Mutational analysis of a nanobody against a Variovorax DUF3297 protein

The target was a DUF3297 domain-containing protein from Variovorax, or possibly one domain of it: MTEANPIPPLPDHLSIDPRSPHYLAGVFEHDIGIRFNDKERGDVEEYCISEGWIKVPAGKTLDRKGKPLLIKLKGKVEAFYR

The starting binder was a 118-residue nanobody: QVKLEESGGGLVQAGGSLRLSCAASGRISSIKQVGWFRQTPGKERELVAAITSYGGNTHYADSVKGRFTISRDNAKSTVYLQMNSLKPEDTAVYYCAALTSGFRYDYWGPGTQVTVSS

A model of the two together, with the target as the first chain:
Amino acid sequence: MTEANPIPPLPDHLSIDPRSPHYLAGVFEHDIGIRFNDKERGDVEEYCISEGWIKVPAGKTLDRKGKPLLIKLKGKVEAFYR
Amino acid sequence: QVKLEESGGGLVQAGGSLRLSCAASGRISSIKQVGWFRQTPGKERELVAAITSYGGNTHYADSVKGRFTISRDNAKSTVYLQMNSLKPEDTAVYYCAALTSGFRYDYWGPGTQVTVSS
């Protein structure tokens, strides 16, 4: 009764920012894909499946702190391992 | 478009220290984060530490907190991993990797061996 070395399930809410409460380092040991409205996007920096949104860079726009500005897009979100 | 190369690995006695370097070249402006991963044969790789390009925000695995420090020298386009109080279980190939878009570390160095003897 020995389980294989399991890959952690992808969370409902995930951010690449280590300061975010939604940062979960173990998932980044694997390749993560995101589909938004049934199309893959390679630029997602935060998502929430249950609330139905992603955050992506707004081109080259920076916020007041000089960080890339993120915009929230509402829609259907799926997260998966490749 | 991004090339990463590790250096600084080697053999060290338990309790010792090493500093790993990860030199970046190419389209380095696209790098959003650099992470240090390690892998032992037959095991999956582990994210050990990460640092963001903006703000210098860091992450450490629980197994290395208080012993390892990640830092960045932007003038040299180099990320460092200072490894103190090394233990035999830290023995692994250490890789630096860059995250340039999304959630994927998409560029990887060839790795450097760190061996900690008791």

All structures and outcomes described here were predicted by computation, and none was measured. Numbering runs sequentially along each chain and follows no antibody scheme.

The target's site combined strand residues, including L14, I32, I34 and E45, with helical A25, F28 and E29, and with loops at I16–R19, H30–D31, G42–V44 and K65–P68. The nanobody's CDR1 met target I16 and E45, CDR2 lay against target P18, R19 and K67, and CDR3 ran past target F28, D31 and G42. Framework residues F37, R45 and L47 gathered around target E29. Each step mutated the best design so far, called the parent, and was judged against it.

1. The first step combined S101T and F103Y in CDR3. Binder S101 had hydrogen-bonded to the target's G42 backbone, while F103 sat in a largely hydrophobic pocket including target L14, I16, F28, I32 and V44. With both installed, the nanobody was predicted to be a far inferior binder, and the model could not place it reliably. Burying a hydroxyl in that pocket may have been costly, although the mutations were not separated.

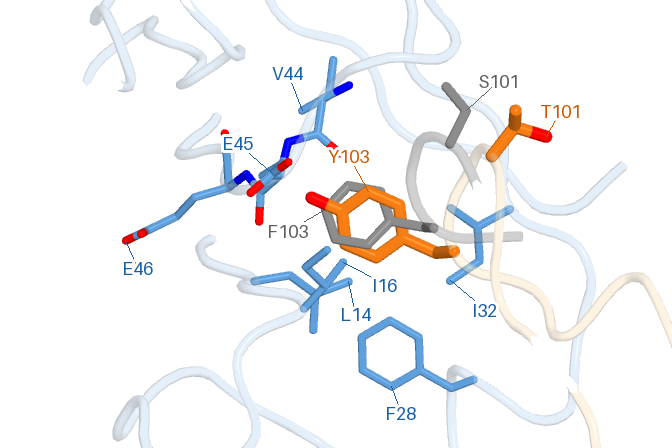
F103Y and S101T near target L14, I16, F28 and V44, with old side chains in gray, new ones in orange and target residues in blue. These views use one predicted model apiece and draw its polar contacts as dashes; the text follows the consensus of the predictions, so the two can differ.

2. T52N and N57E altered CDR2, where T52 had rested on target P18 and N57 had hydrogen-bonded to target R19. When they were applied, predicted binding weakened greatly. Binder N52 still met P18. E57 formed a salt bridge with target K67, but lost the R19 hydrogen bond and lay near the like-charged target D17. Repulsion there, and a loosened framework hold on target E29, may have outweighed the new bridge.

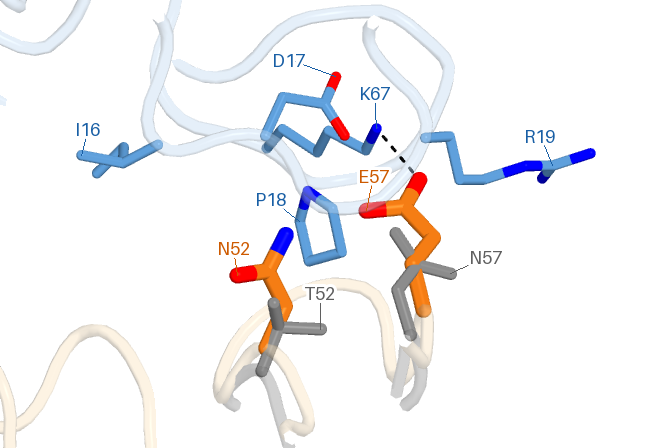
N57E and T52N beside target D17, P18, R19 and K67.

3. Q33F replaced the CDR1 glutamine that hydrogen-bonded to the target's I16 backbone. Swapping in phenylalanine left a much weaker predicted binder, with no dependable binding mode. The ring could not make that bond and may have fitted the space poorly.

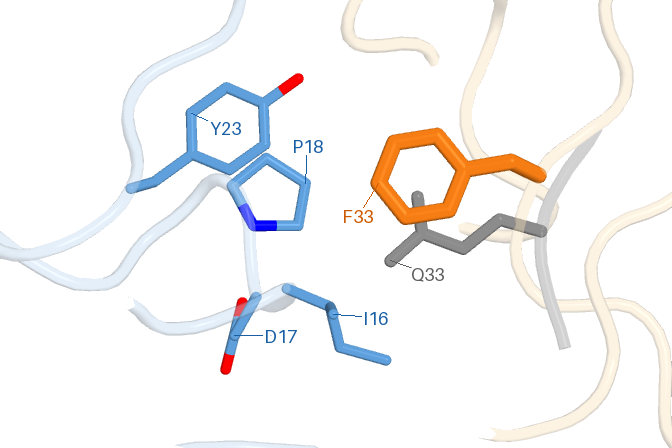
Q33F beside target I16, D17, P18 and Y23.

4. Q33N and S101R changed the residues hydrogen-bonded to the backbone of target I16 and G42, respectively. Against the parent, the pair was computed to be far weaker. Binder N33 kept its bond, R101 merely lay against G42, and framework R45 lost its bond to target E29. The shorter amide may have reached I16 only by shifting the nanobody, but neither mutation was tested alone.

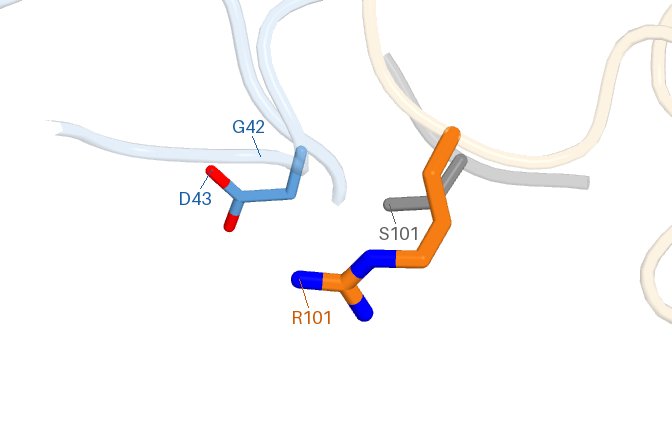
S101R beside target G42 and D43.

5. K32R and Q33D were introduced together in CDR1, where K32 had formed a salt bridge with target E45 and Q33 had bonded to target I16. Predicted binding was far worse than the parent's, and no trustworthy complex emerged. Arginine preserved the charge, whereas aspartate cannot donate a hydrogen bond and would sit near target D17, making it the likelier cause.

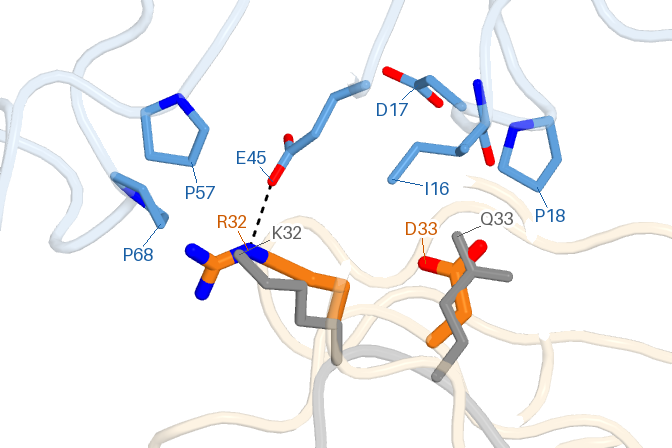
K32R and Q33D near target I16, D17 and E45.

6. N57Y was paired with S101R. Binder N57 had touched and hydrogen-bonded to target R19, and S101 had bonded to target G42. The variant's predicted affinity was higher, and it became the parent. Y57 kept both interactions with R19 and R101 lay against G42, while binder H59 and Y105 drew back from target P18 and F28. Larger side chains may have covered more surface. The presence of S101R here also cast suspicion on Q33N in step 4.

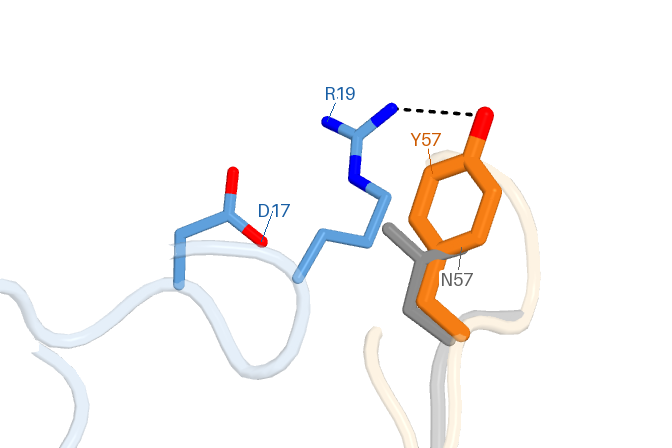
N57Y beside target D17 and R19.

7. Q33D was next combined with the reversion Y57N, changing the hydrogen-bond partners of target I16 and R19. With these installed, the binder was expected to be far inferior, and its position on the target was uncertain. Since the starting design had accommodated N57, the aspartate was again the probable cause.

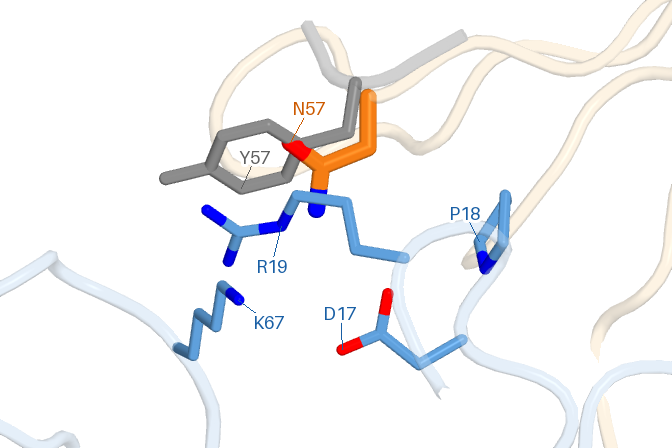
Y57N near target D17, P18, R19 and K67.

8. Y54S and R101Y were made together. Binder Y54 had lain across target G66, K67 and P68, and R101 against target G42. Applying them weakened modelled binding sharply. Y101 hydrogen-bonded to the G42 backbone, but S54 only grazed G66 and K67. Losing the ring's broad contact with this loop was a plausible reason, though R101Y may have contributed.

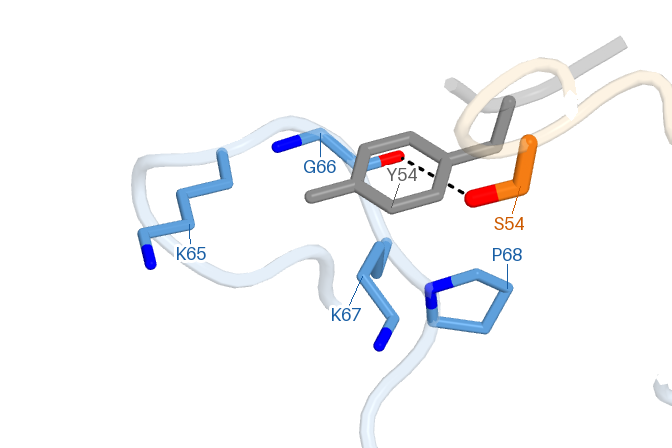
Y54S beside the target's K65–P68 loop.

9. R104N replaced a CDR3 arginine that formed a salt bridge with target D31 but also lay close to target R82. Swapping in asparagine gave a stronger predicted binder, which was carried forward as the parent. N104 hydrogen-bonded to both D31 and the target's I32 backbone, and binder K32 settled against target E45. The neutral amide probably relieved repulsion from R82 while retaining a polar hold on the site.

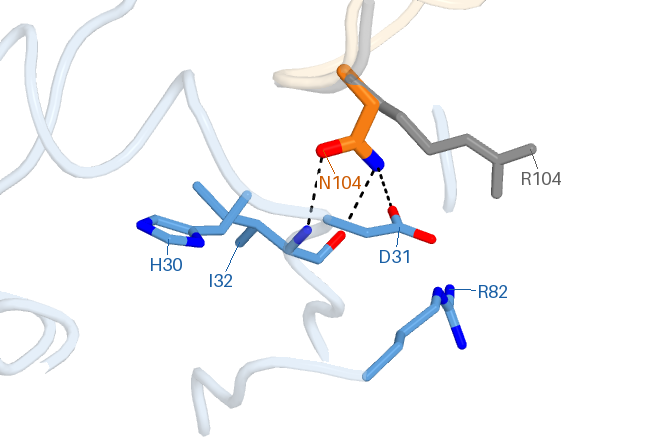
R104N among target H30, D31, I32 and R82.

10. F103N exchanged the ring enclosed by target L14, I16, F28, I32 and their neighbors for a small amide. Relative to the parent, computed binding was far weaker, and no reliable arrangement was found. Asparagine presumably matched neither the shape nor the nonpolar lining of the pocket.

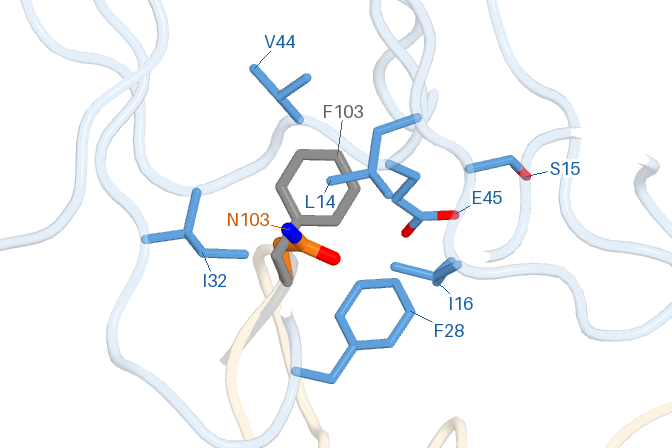
F103N overlaid on the parent's pose, with target L14, I16, F28 and I32.

11. Y54R was combined with R101Y. In the parent, Y54 touched target G66 and K67, and R101 touched target G42 and D43. Binding was predicted to be much worse. Y101 kept those contacts, while R54 hydrogen-bonded to the target's K65 backbone and lay against K67. Arginine may suit a lysine-rich loop poorly, but this step shared R101Y with step 8, so the cause remained unresolved.

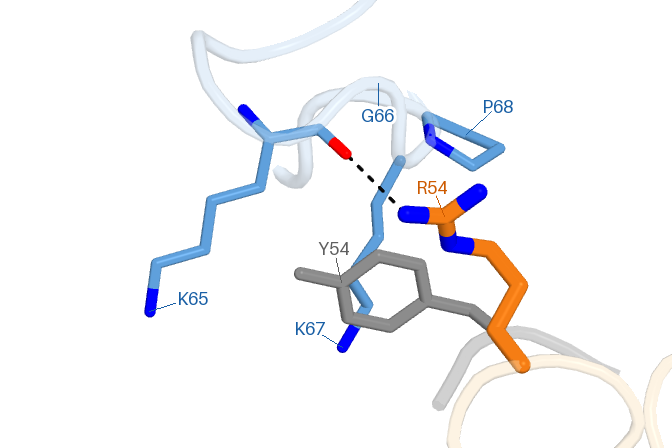
Y54R beside target K65, G66, K67 and P68.

12. Q33V was paired with the reversion N104R. Binder Q33 had bonded to target I16, and N104 to target D31 and I32. The variant's affinity appeared far lower in the prediction, which gave no credible complex. The design from step 6 had docked with R104 and differed only at position 33, implicating valine, which lacks glutamine's reach and amide.

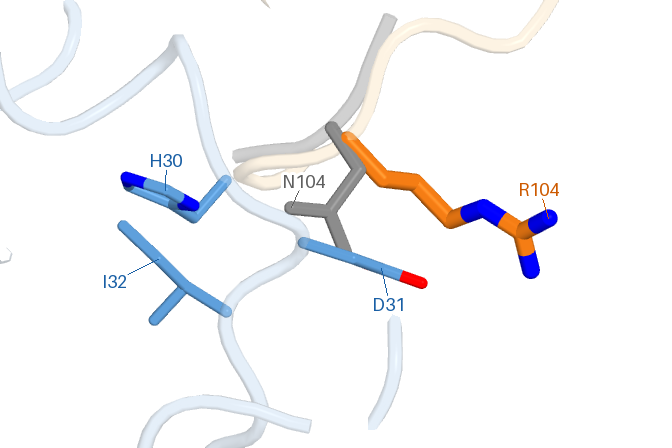
N104R beside target H30, D31 and I32.

13. R101V shortened the side chain lying against target G42 and D43. With valine installed, the nanobody was predicted to be about an equivalent binder, and the parent was retained. V101 still touched D43, while binder Y54 gained contact with target K65 and binder K32 eased away from target E45. A positive charge at 101 therefore seemed dispensable.

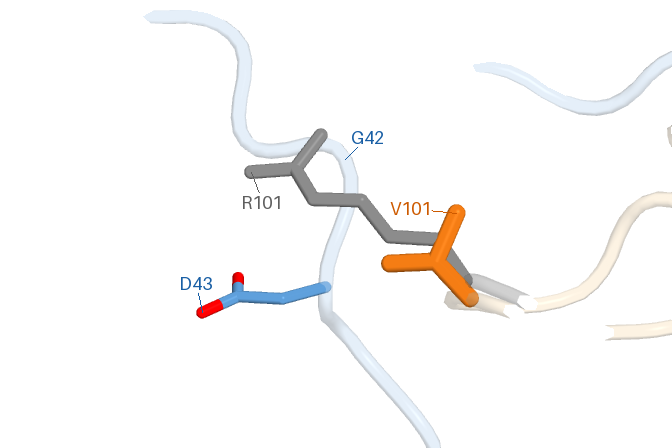
R101V beside target G42 and D43.

14. T52L and F103W enlarged the residues resting on target P18 and filling the hydrophobic pocket, respectively. When both were applied, expected binding weakened greatly and the nanobody could not be positioned with confidence. Tryptophan may have overfilled a pocket suited to phenylalanine, although crowding by leucine could not be excluded.

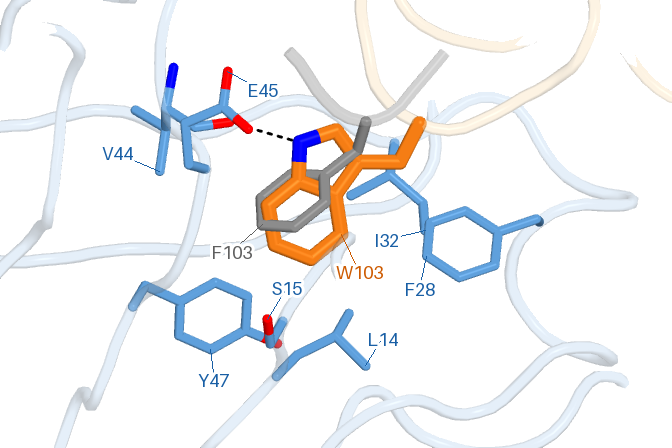
F103W among target L14, F28, I32, V44 and Y47.

15. Q33L put a nonpolar side chain in place of the glutamine bonded to target I16. Swapping it in left a far weaker predicted binder. L33 only brushed target Y23 and F28. Binder Y57 lost its bond to target R19 and moved against P18, while binder F37 and L47 lost interactions with target E29. These scattered changes suggested that glutamine helped set the orientation of the whole nanobody.

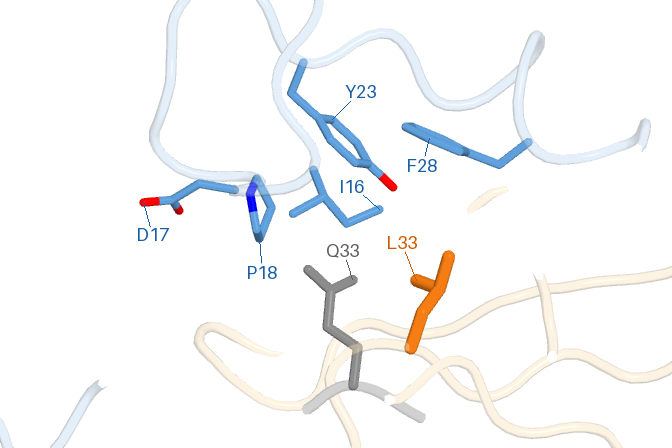
Q33L near target I16, P18, Y23 and F28.

16. Y57N alone reverted the tyrosine that touched and hydrogen-bonded to target R19. Variant and parent were computed to be roughly equivalent, so the parent stood. N57 still lay against R19, without the hydrogen bond. Neither ring nor bond seemed essential, hinting that S101R mattered more in step 6, although the background had since changed.

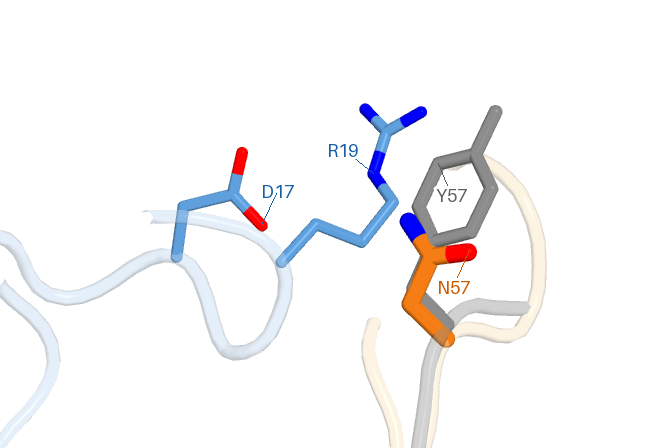
Y57N beside target D17 and R19.

17. Y105N replaced a CDR3 tyrosine that made only glancing contact with target F28. Predicted binding was far worse than the parent's. N105 grazed F28 too, so the contacts did not explain the result. The ring may have supported the conformation of CDR3.

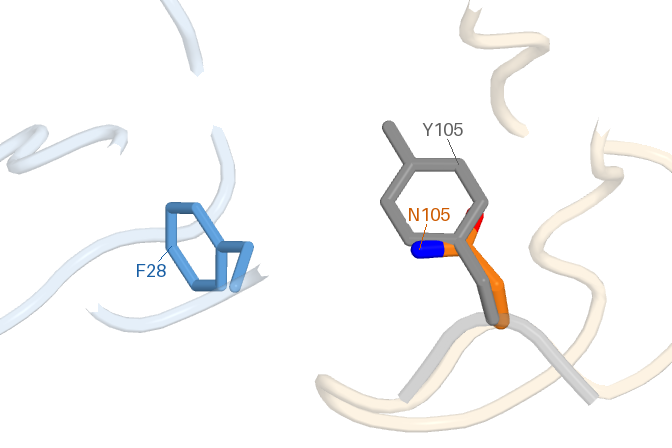
Y105N beside target F28.

The best design came from step 9 and carried N57Y, S101R and R104N. It was predicted to bind far better than the starting nanobody, with a confidently modelled interface: QVKLEESGGGLVQAGGSLRLSCAASGRISSIKQVGWFRQTPGKERELVAAITSYGGYTHYADSVKGRFTISRDNAKSTVYLQMNSLKPEDTAVYYCAALTRGFNYDYWGPGTQVTVSS

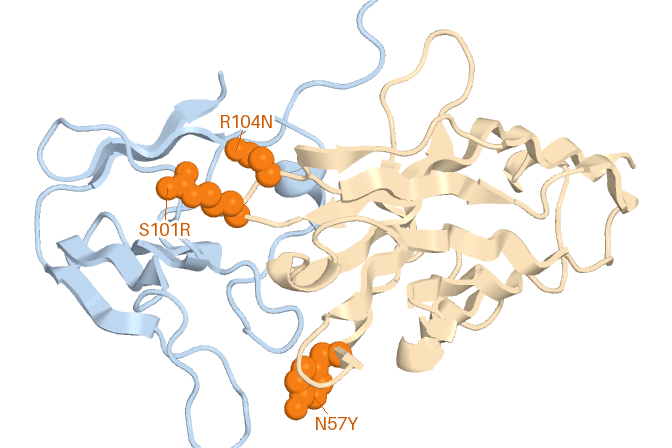
The final complex, with the target in pale blue, the binder in pale orange and side chains that differ from the start as orange spheres.

The predictions favored a binder anchored by phenylalanine at 103, in the pocket around target L14, I16, F28 and I32, and by glutamine at 33, bonded to the target's I16 backbone. Every variant altered at either position fared far worse, even when asparagine at 33 preserved the bond. At binder position 104, a neutral amide reaching target D31 and I32 was preferred to arginine, probably because target R82 lay nearby. Tyrosine at 105 was also favored despite its slight contact.

Binder positions 57 and 101 were more permissive, accepting tyrosine or asparagine against target R19, and arginine or valine beside target D43. Evidence for keeping binder K32, T52 and Y54, and for avoiding tyrosine at 101, came only from paired mutations. Overall, the predictions argued against changing the size or polarity of the two anchors, and more tentatively against placing acids near target D17 or loosening the framework's hold on target E29.